Ranking nanobody variants against a cyclophilin-like protein

The target was a cyclophilin-like domain-containing protein from the Terrabacteria group.

Target sequence: MYITVGDQTLTATFADNPSAEEFRALLDQGPVTVTMEDYGGFEKVGPLGAPLTRSDERITTQPGDIILYQGDQITIYYDTNTWTFTRLARIDDPSGLRELLGDGTVQVTFSLA

Starting nanobody: EVQLLESGGGEVQPGGSLRLSCAASGFTLSLYQMSWYRQAPGKQREWVSVITMNSFIDYAESVKGRFTISRDNAKNTLYLQMSSLRAEDTAVYYCTSVLYIPDRGRGIKRYWGQGTLVTVKP

A model of the two together, with the target as the first chain:
């Protein structure tokens, strides 16, 4: 999976669960662009535009985790938080992620190619 | 005013043990998500361990089996018991607490202590 922010593209690996399979199937239909905003200084969050099945587990997020929150919001974490979440994917190399995402609202595109 | 004060750092030989303490004031520690972070010279700050309000505990893979997080609610104090210490554990260790938005399980503010230095001799 690819994550594009401005002119930069990151690679990410899908999680092994039914929710991540549904997310992959969504991206198989074409790229998905999400308008994402800062929340709490730990994450970027935006509406996915379609509900996915939840595969919630107690996890501690890491920088680079791509999380489905409550079935309909997609998040990119750049710090840790411990809660009940569904992991969709993880960015392979999250170094510099906070700087890349920047402050405020950002457009993020998720794609298979 | 929220304050976190770490103590217990020092020099130790490889394979040795230390216990870090973090005294909290201005809030009830058991009502917050409490974490340890560390920062080695020239490296980015990294998460070490967490204990949640409902006593869920988690560790970074690099410290699992060697470090134990705990708290004493009567003393309003967080602990990190470190054993089998290695040179790569040398860092400034920080205690943190997270204020939550009640309906989302999401932190809105992280408070930091001043840190305590742990040096594991080569």
């Amino acid at each position: 999976m690819y994550i594009t922010v401005g002119d930069q593209t990151l690679t990410a690996t899908f999680a092994d669960n039914p929710s991540a399979e549904e997310f992959r199937a969504l991206l198989d239909q074409g790229p998905v662009t999400v308008t994402m905003e800062d929340y709490g200084g730990f994450e970027k969050v935006g509406p996915l535009g379609a509900p996915l099945t939840r595969s919630d587990e107690r996890i501690t997020t890491q920088p680079g985790d791509i999380i489905l929150y409550q079935g309909d919001q997609i998040t990119i974490y750049y710090d840790t938080n411990t809660w009940t979440f569904t992991r969709l994917a993880r960015i392979d190399d999250p170094s510099g992620l906070r700087e890349l995402l920047g402050d405020g609202t950002v457009q993020v595109t998720f794609s298979l190619a | 005013e929220v304050q976190l004060l770490e103590s217990g750092g020092g020099e130790v030989q490889p394979g040795g043990s230390l216990r870090l303490s973090c005294a909290a004031s201005g809030f009830t520690l058991s009502l917050y998500q409490m974490s340890w972070y560390r920062q080695a010279p020239g490296k980015q700050r990294e998460w070490v361990s967490v204990i949640t309000m409902n006593s869920f505990i988690d560790y970074a893979e690099s410290v699992k089996g060697r470090f134990t997080i705990s708290r004493d609610n009567a003393k309003n104090t967080l602990y990190l018991q470190m054993s089998s210490l290695r040179a790569e554990d040398t860092a400034v260790y920080y205690c943190t607490s997270v204020l939550y938005i009640p309906d989302r399980g999401r932190g809105i503010k992280r408070y930091w202590g001043q840190g305590t230095l742990v040096t594991v001799k080569p």

All structures and binding effects here were predicted by computer, not measured in a lab.

The first design changed the nanobody's tyrosine 100 to phenylalanine (numbering is sequential along each chain). This CDR3 tyrosine hydrogen-bonded to target Asn81 and rested against Trp83. The modelled interaction got weaker, and no reliable pose emerged. Losing the hydroxyl may have mattered in this version of the loop, though that did not establish a general need for it.

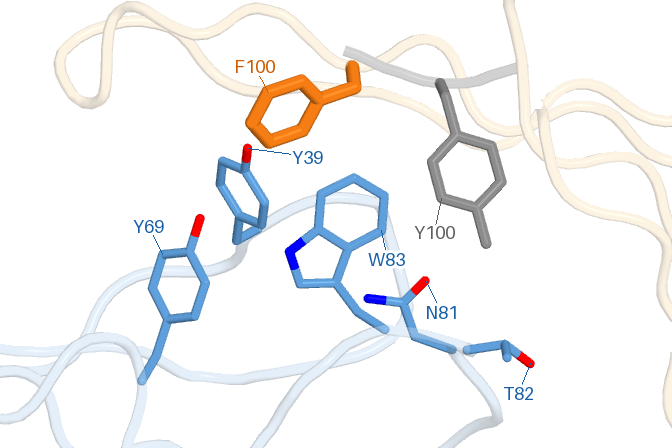
Tyrosine 100 to phenylalanine, with the old side chain gray, the new one orange and target residues, including Asn81 and Trp83, blue. Here and below, any dashes link polar atoms that lie close in one sampled model; the discussion ignores those that don't recur across predictions.

In CDR2, valine 50 to threonine altered a residue that only grazed target Thr60 and Thr82. The mutation was expected to hurt. Without a dependable pose the cause stayed unclear, although partly burying an unpaired hydroxyl can be costly.

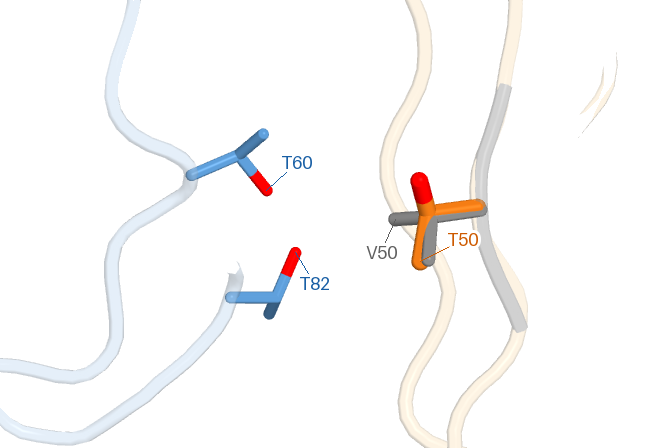
Valine 50 to threonine, overlaid on the earlier pose beside target Thr60 and Thr82.

Two CDR3 mutations came together, arginine 106 to leucine and glycine 107 to arginine. Arg106 lay against target Tyr39, Glu43 and Tyr69 and formed a salt bridge with the glutamate, while Gly107 brushed target Gly40, Phe42 and Asn81. The pair was computed to be unfavorable, with uncertain binding geometry. The missing salt bridge or crowding at 107 could have been responsible.

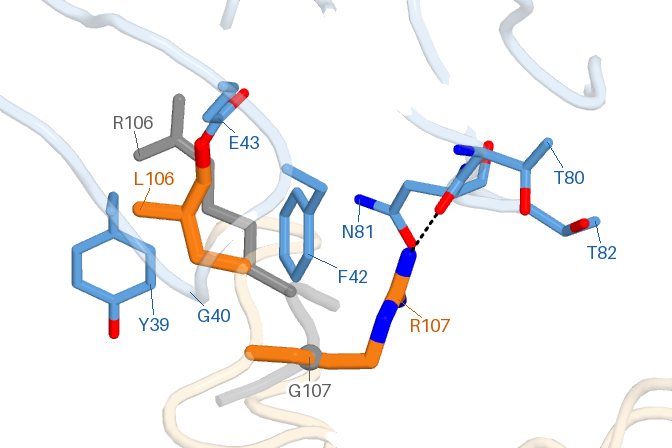
Arginine 106 to leucine and glycine 107 to arginine, near target Tyr39, Phe42, Glu43 and Asn81.

Isoleucine 108 to leucine reshaped a CDR3 side chain in faint contact with target Gly40 and Phe42. It was predicted to weaken binding. The model settled on no clear pose, and the contacts did not explain the loss.

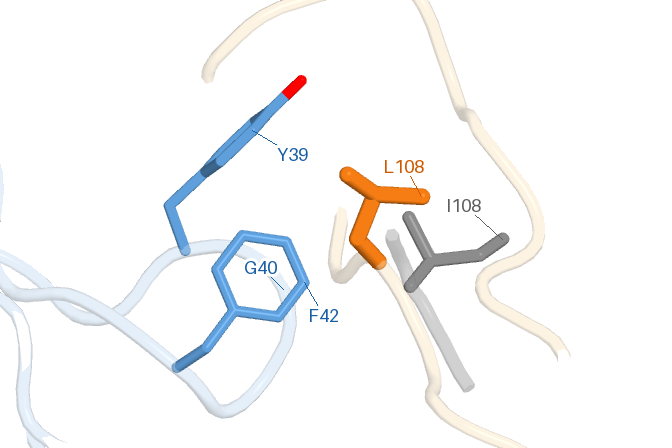
Isoleucine 108 to leucine, with target Tyr39, Gly40 and Phe42.

Aspartate 58 to arginine reversed the charge of a CDR2 residue that hydrogen-bonded to target Thr60. The modelled interface deteriorated, leaving the starting nanobody as the incumbent. The new contacts were uncertain, but a long hydrogen-bond donor was probably a poor substitute for a short acceptor.

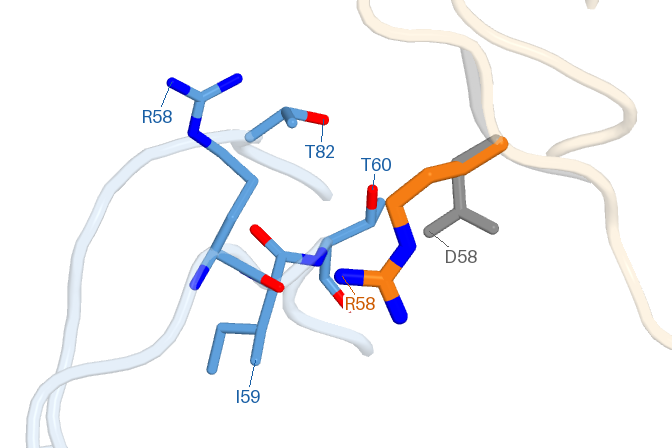
Aspartate 58 to arginine, overlaid on the earlier pose near target Arg58, Thr60 and Thr82.

Glycine 107 to alanine added a methyl group where CDR3 had only skimmed target Gly40, Phe42 and Asn81. The modelled interaction got much stronger, and this design became the incumbent. Ala107 nestled against target Phe42 and Asn81, suggesting that it filled a small gap, and it may also have stiffened the loop. Elsewhere, binder Gln33 gained a hydrogen bond to target Asn81 as Tyr100 lost its own, and binder Arg110 gained one to target Thr80. Binder Arg106 stopped packing against target Glu43 but kept the salt bridge.

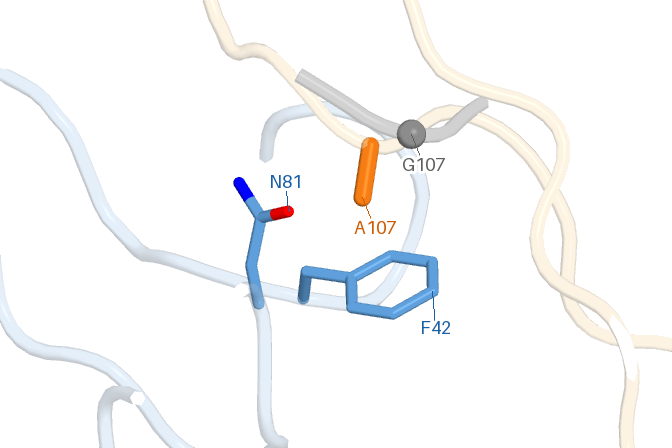
Glycine 107 to alanine, with target Phe42 and Asn81.

With Ala107 carried forward, arginine 106 to tyrosine replaced the residue that paired with target Glu43 and leaned on Tyr39 and Tyr69. This was computed to be unfavorable. Tyr106 still touched both target tyrosines and reached Val45, but the salt bridge was gone and binder Ala107 lost its packing against target Asn81. The added nonpolar contact apparently could not compensate.

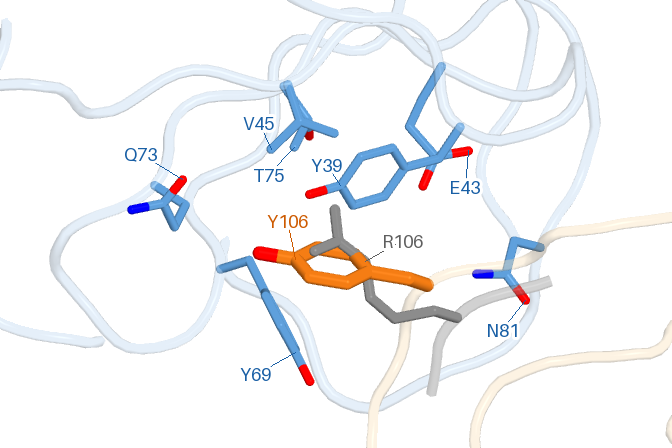
Arginine 106 to tyrosine, among target Tyr39, Glu43, Val45 and Tyr69.

The next design combined asparagine 54 to threonine in CDR2 with arginine 110 to asparagine in CDR3. Asn54 scarcely reached target Arg58, whereas Arg110 lay on target Phe42, formed a salt bridge with Asp79 and hydrogen-bonded to Thr80. Binding was predicted to weaken sharply, and no trustworthy pose remained. Removing Arg110 seemed the likelier cause, though neither mutation was tested alone.

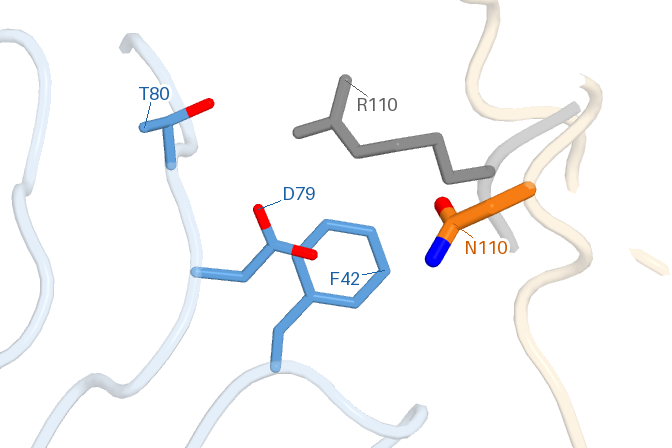
Arginine 110 to asparagine, overlaid on the earlier pose with target Phe42, Asp79 and Thr80.

Alanine 107 to proline put a ring where the methyl met target Phe42 and Asn81. The modelled interaction got weaker. Pro107 kept both contacts, while target Asn81 lost its hydrogen bond to binder Gln33 and engaged binder Tyr100 instead. Proline's constrained backbone may have shifted the loop into a less suitable arrangement.

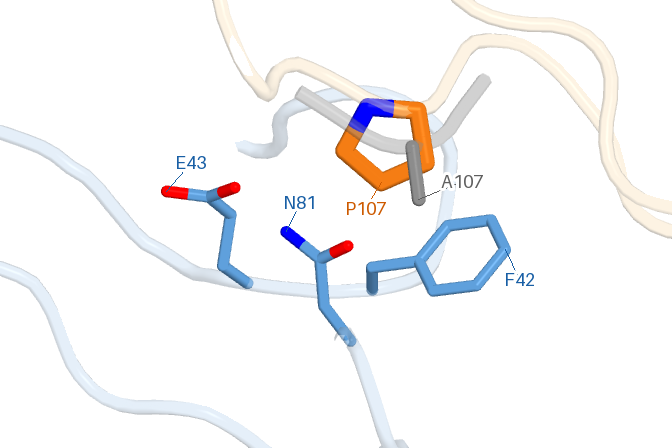
Alanine 107 to proline, with target Phe42, Glu43 and Asn81.

Valine 98 to threonine swapped a methyl for a hydroxyl on a CDR3 residue that sat against target Phe42. The modelled interface deteriorated severely. Thr98 held no steady target contact, binder Gln33 lost its bond to target Asn81 and its packing against Thr82, and framework Tyr37 lost its bond to target Asp79. Binder Val50 did gain packing against target Thr82. Since valine and threonine are similar in size, polarity beside the aromatic ring was the likely problem.

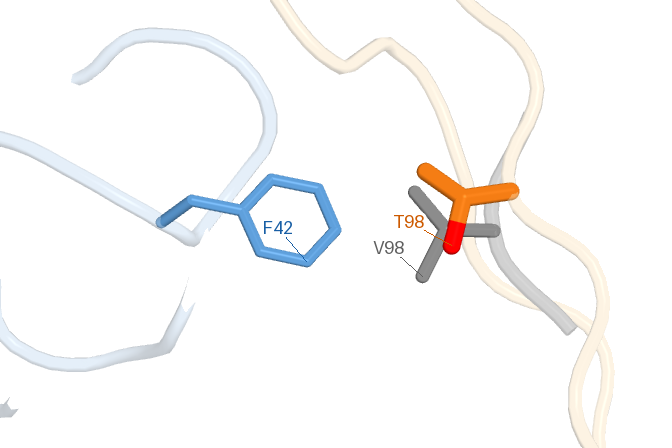
Valine 98 to threonine, beside target Phe42.

Threonine 52 to arginine was paired with arginine 106 to isoleucine. Thr52, in CDR2, touched target Thr82, and Arg106 engaged target Tyr39, Glu43 and Tyr69. Together they were expected to hurt badly, and the nanobody could not be placed reliably. Extra bulk at 52 and lost charge at 106 were both plausible causes.

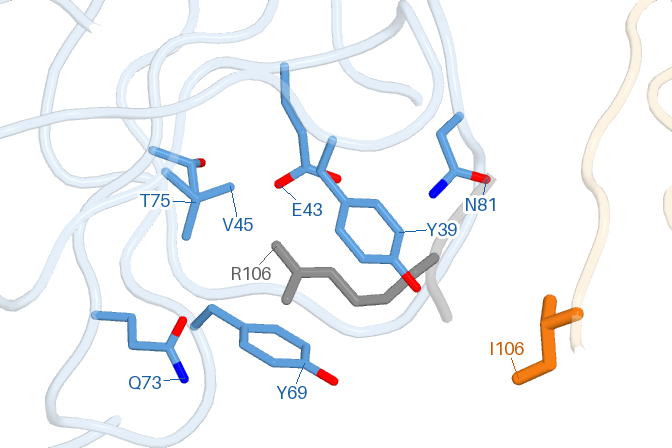
Arginine 106 to isoleucine, overlaid on the earlier pose near target Tyr39, Glu43 and Tyr69.

Arginine 106 to histidine put a shorter, mostly neutral residue at the same site, between target Glu43 and the two tyrosines. The mutation was predicted to weaken binding. His106 retained the contacts with target Tyr39 and Tyr69 without the salt bridge. Binder Arg104 also lost its backbone bond to target Tyr69, and binder Tyr100 gained contacts with target Asn81 as Ala107 lost its packing there. As with tyrosine, the result suggested that positive charge mattered at 106.

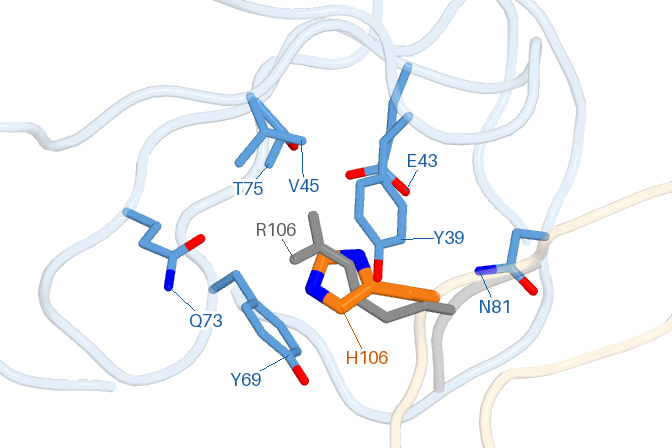
Arginine 106 to histidine, with target Tyr39, Glu43 and Tyr69.

Glycine 105 to glutamate gave a side chain to a CDR3 residue whose backbone hydrogen-bonded to target Asn81. It was computed to be unfavorable. Glu105 touched target Trp83, but the backbone bond disappeared, perhaps because it depended on a conformation that glycine adopts more easily.

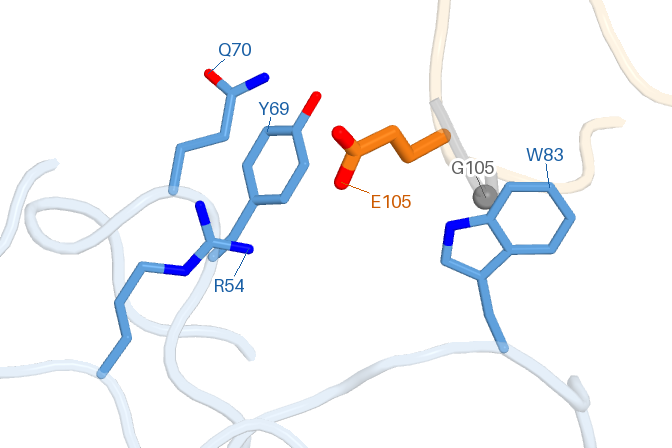
Glycine 105 to glutamate, near target Tyr69, Gln70 and Trp83.

Glycine 105 to isoleucine and alanine 107 to histidine changed both that backbone partner of target Asn81 and the residue tucked against target Phe42 and Asn81. The modelled interaction got far weaker, with no convincing pose. Either larger side chain could have crowded this closely fitted stretch of loop.

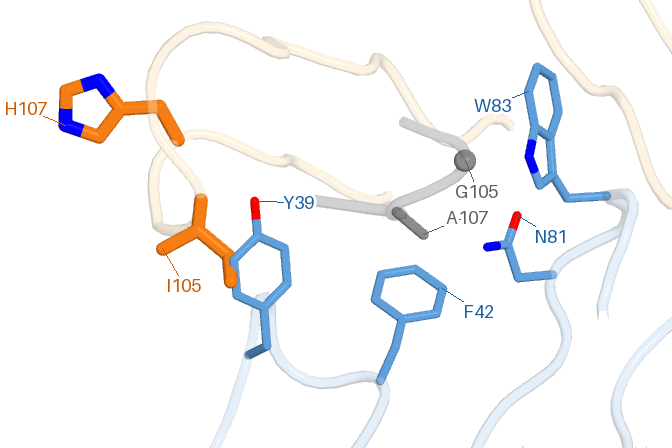
Glycine 105 to isoleucine and alanine 107 to histidine, overlaid on the earlier pose with target Phe42, Asn81 and Trp83.

Asparagine 54 to aspartate came with leucine 99 to glutamate. Asn54 made only glancing contact with target Arg58, and Leu99, in CDR3, had no consistent target partner. The modelled interface improved, and both mutations joined Ala107 in the incumbent. Asp54 formed a salt bridge with target Arg58, while Glu99 still made no steady contact. The new charge pair was the most visible explanation, but a contribution from Glu99 could not be excluded.

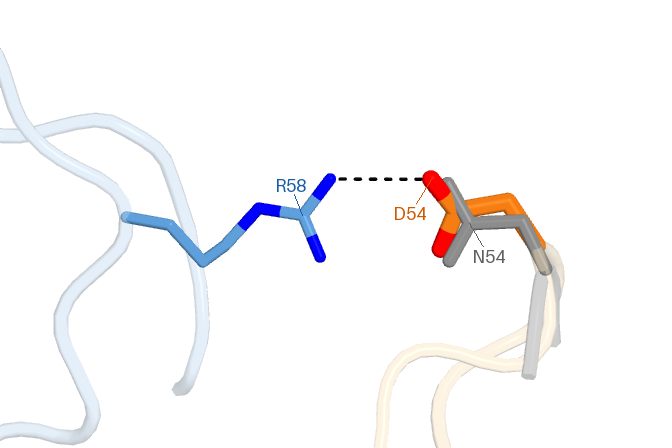
Asparagine 54 to aspartate, beside target Arg58.

Tyrosine 100 to isoleucine replaced a residue that, in this incumbent, rested on target Asn81 and hydrogen-bonded to the backbone of Thr82. The mutation was predicted to strengthen binding and was kept. Ile100 gave up those contacts and packed against target Trp83. Phenylalanine had fared worse here, so a compact, branched shape may have counted for more than removal of the hydroxyl, although the two were tested in different backgrounds.

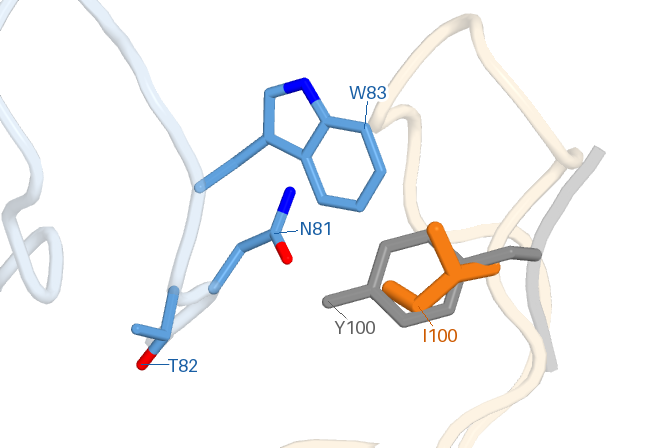
Tyrosine 100 to isoleucine, with target Asn81, Thr82 and Trp83.

This design, carrying Asp54, Glu99, Ile100 and Ala107, ranked best overall. Its interface was confidently modelled, and its predicted binding was far stronger than that of the start.

Final nanobody: EVQLLESGGGEVQPGGSLRLSCAASGFTLSLYQMSWYRQAPGKQREWVSVITMDSFIDYAESVKGRFTISRDNAKNTLYLQMSSLRAEDTAVYYCTSVEIIPDRGRAIKRYWGQGTLVTVKP

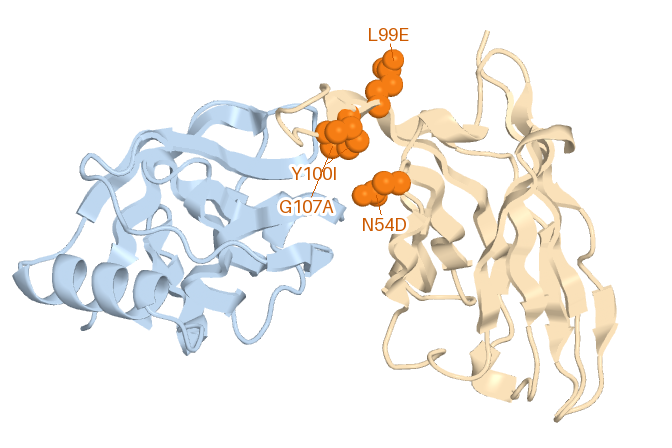
The whole final complex, with the target pale blue, the nanobody pale orange and side chains that differ from the start as orange spheres.

Against this target, the predictions favored a CDR3 that met the aromatic residues with compact nonpolar side chains: Val98 and Ala107 on target Phe42, Ile100 on target Trp83, and Ile101 and Ile108 on target Tyr39. They also favored complementary charges, with binder Arg106 facing target Glu43 and, on the evidence of paired mutations, binder Arg110 and Asp54 facing target Asp79 and Arg58, respectively. The binder's Asp58 and Gly105 supplied hydrogen bonds, and its Gln33, Tyr37, Trp47 and Phe56 supported the interface but were never varied. The changes to avoid, as modelled, were threonine in place of valine at binder position 50 or especially 98, loss of positive charge at 106, charge reversal at 58, leucine at 108, and probably anything larger than glycine at 105 or alanine at 107.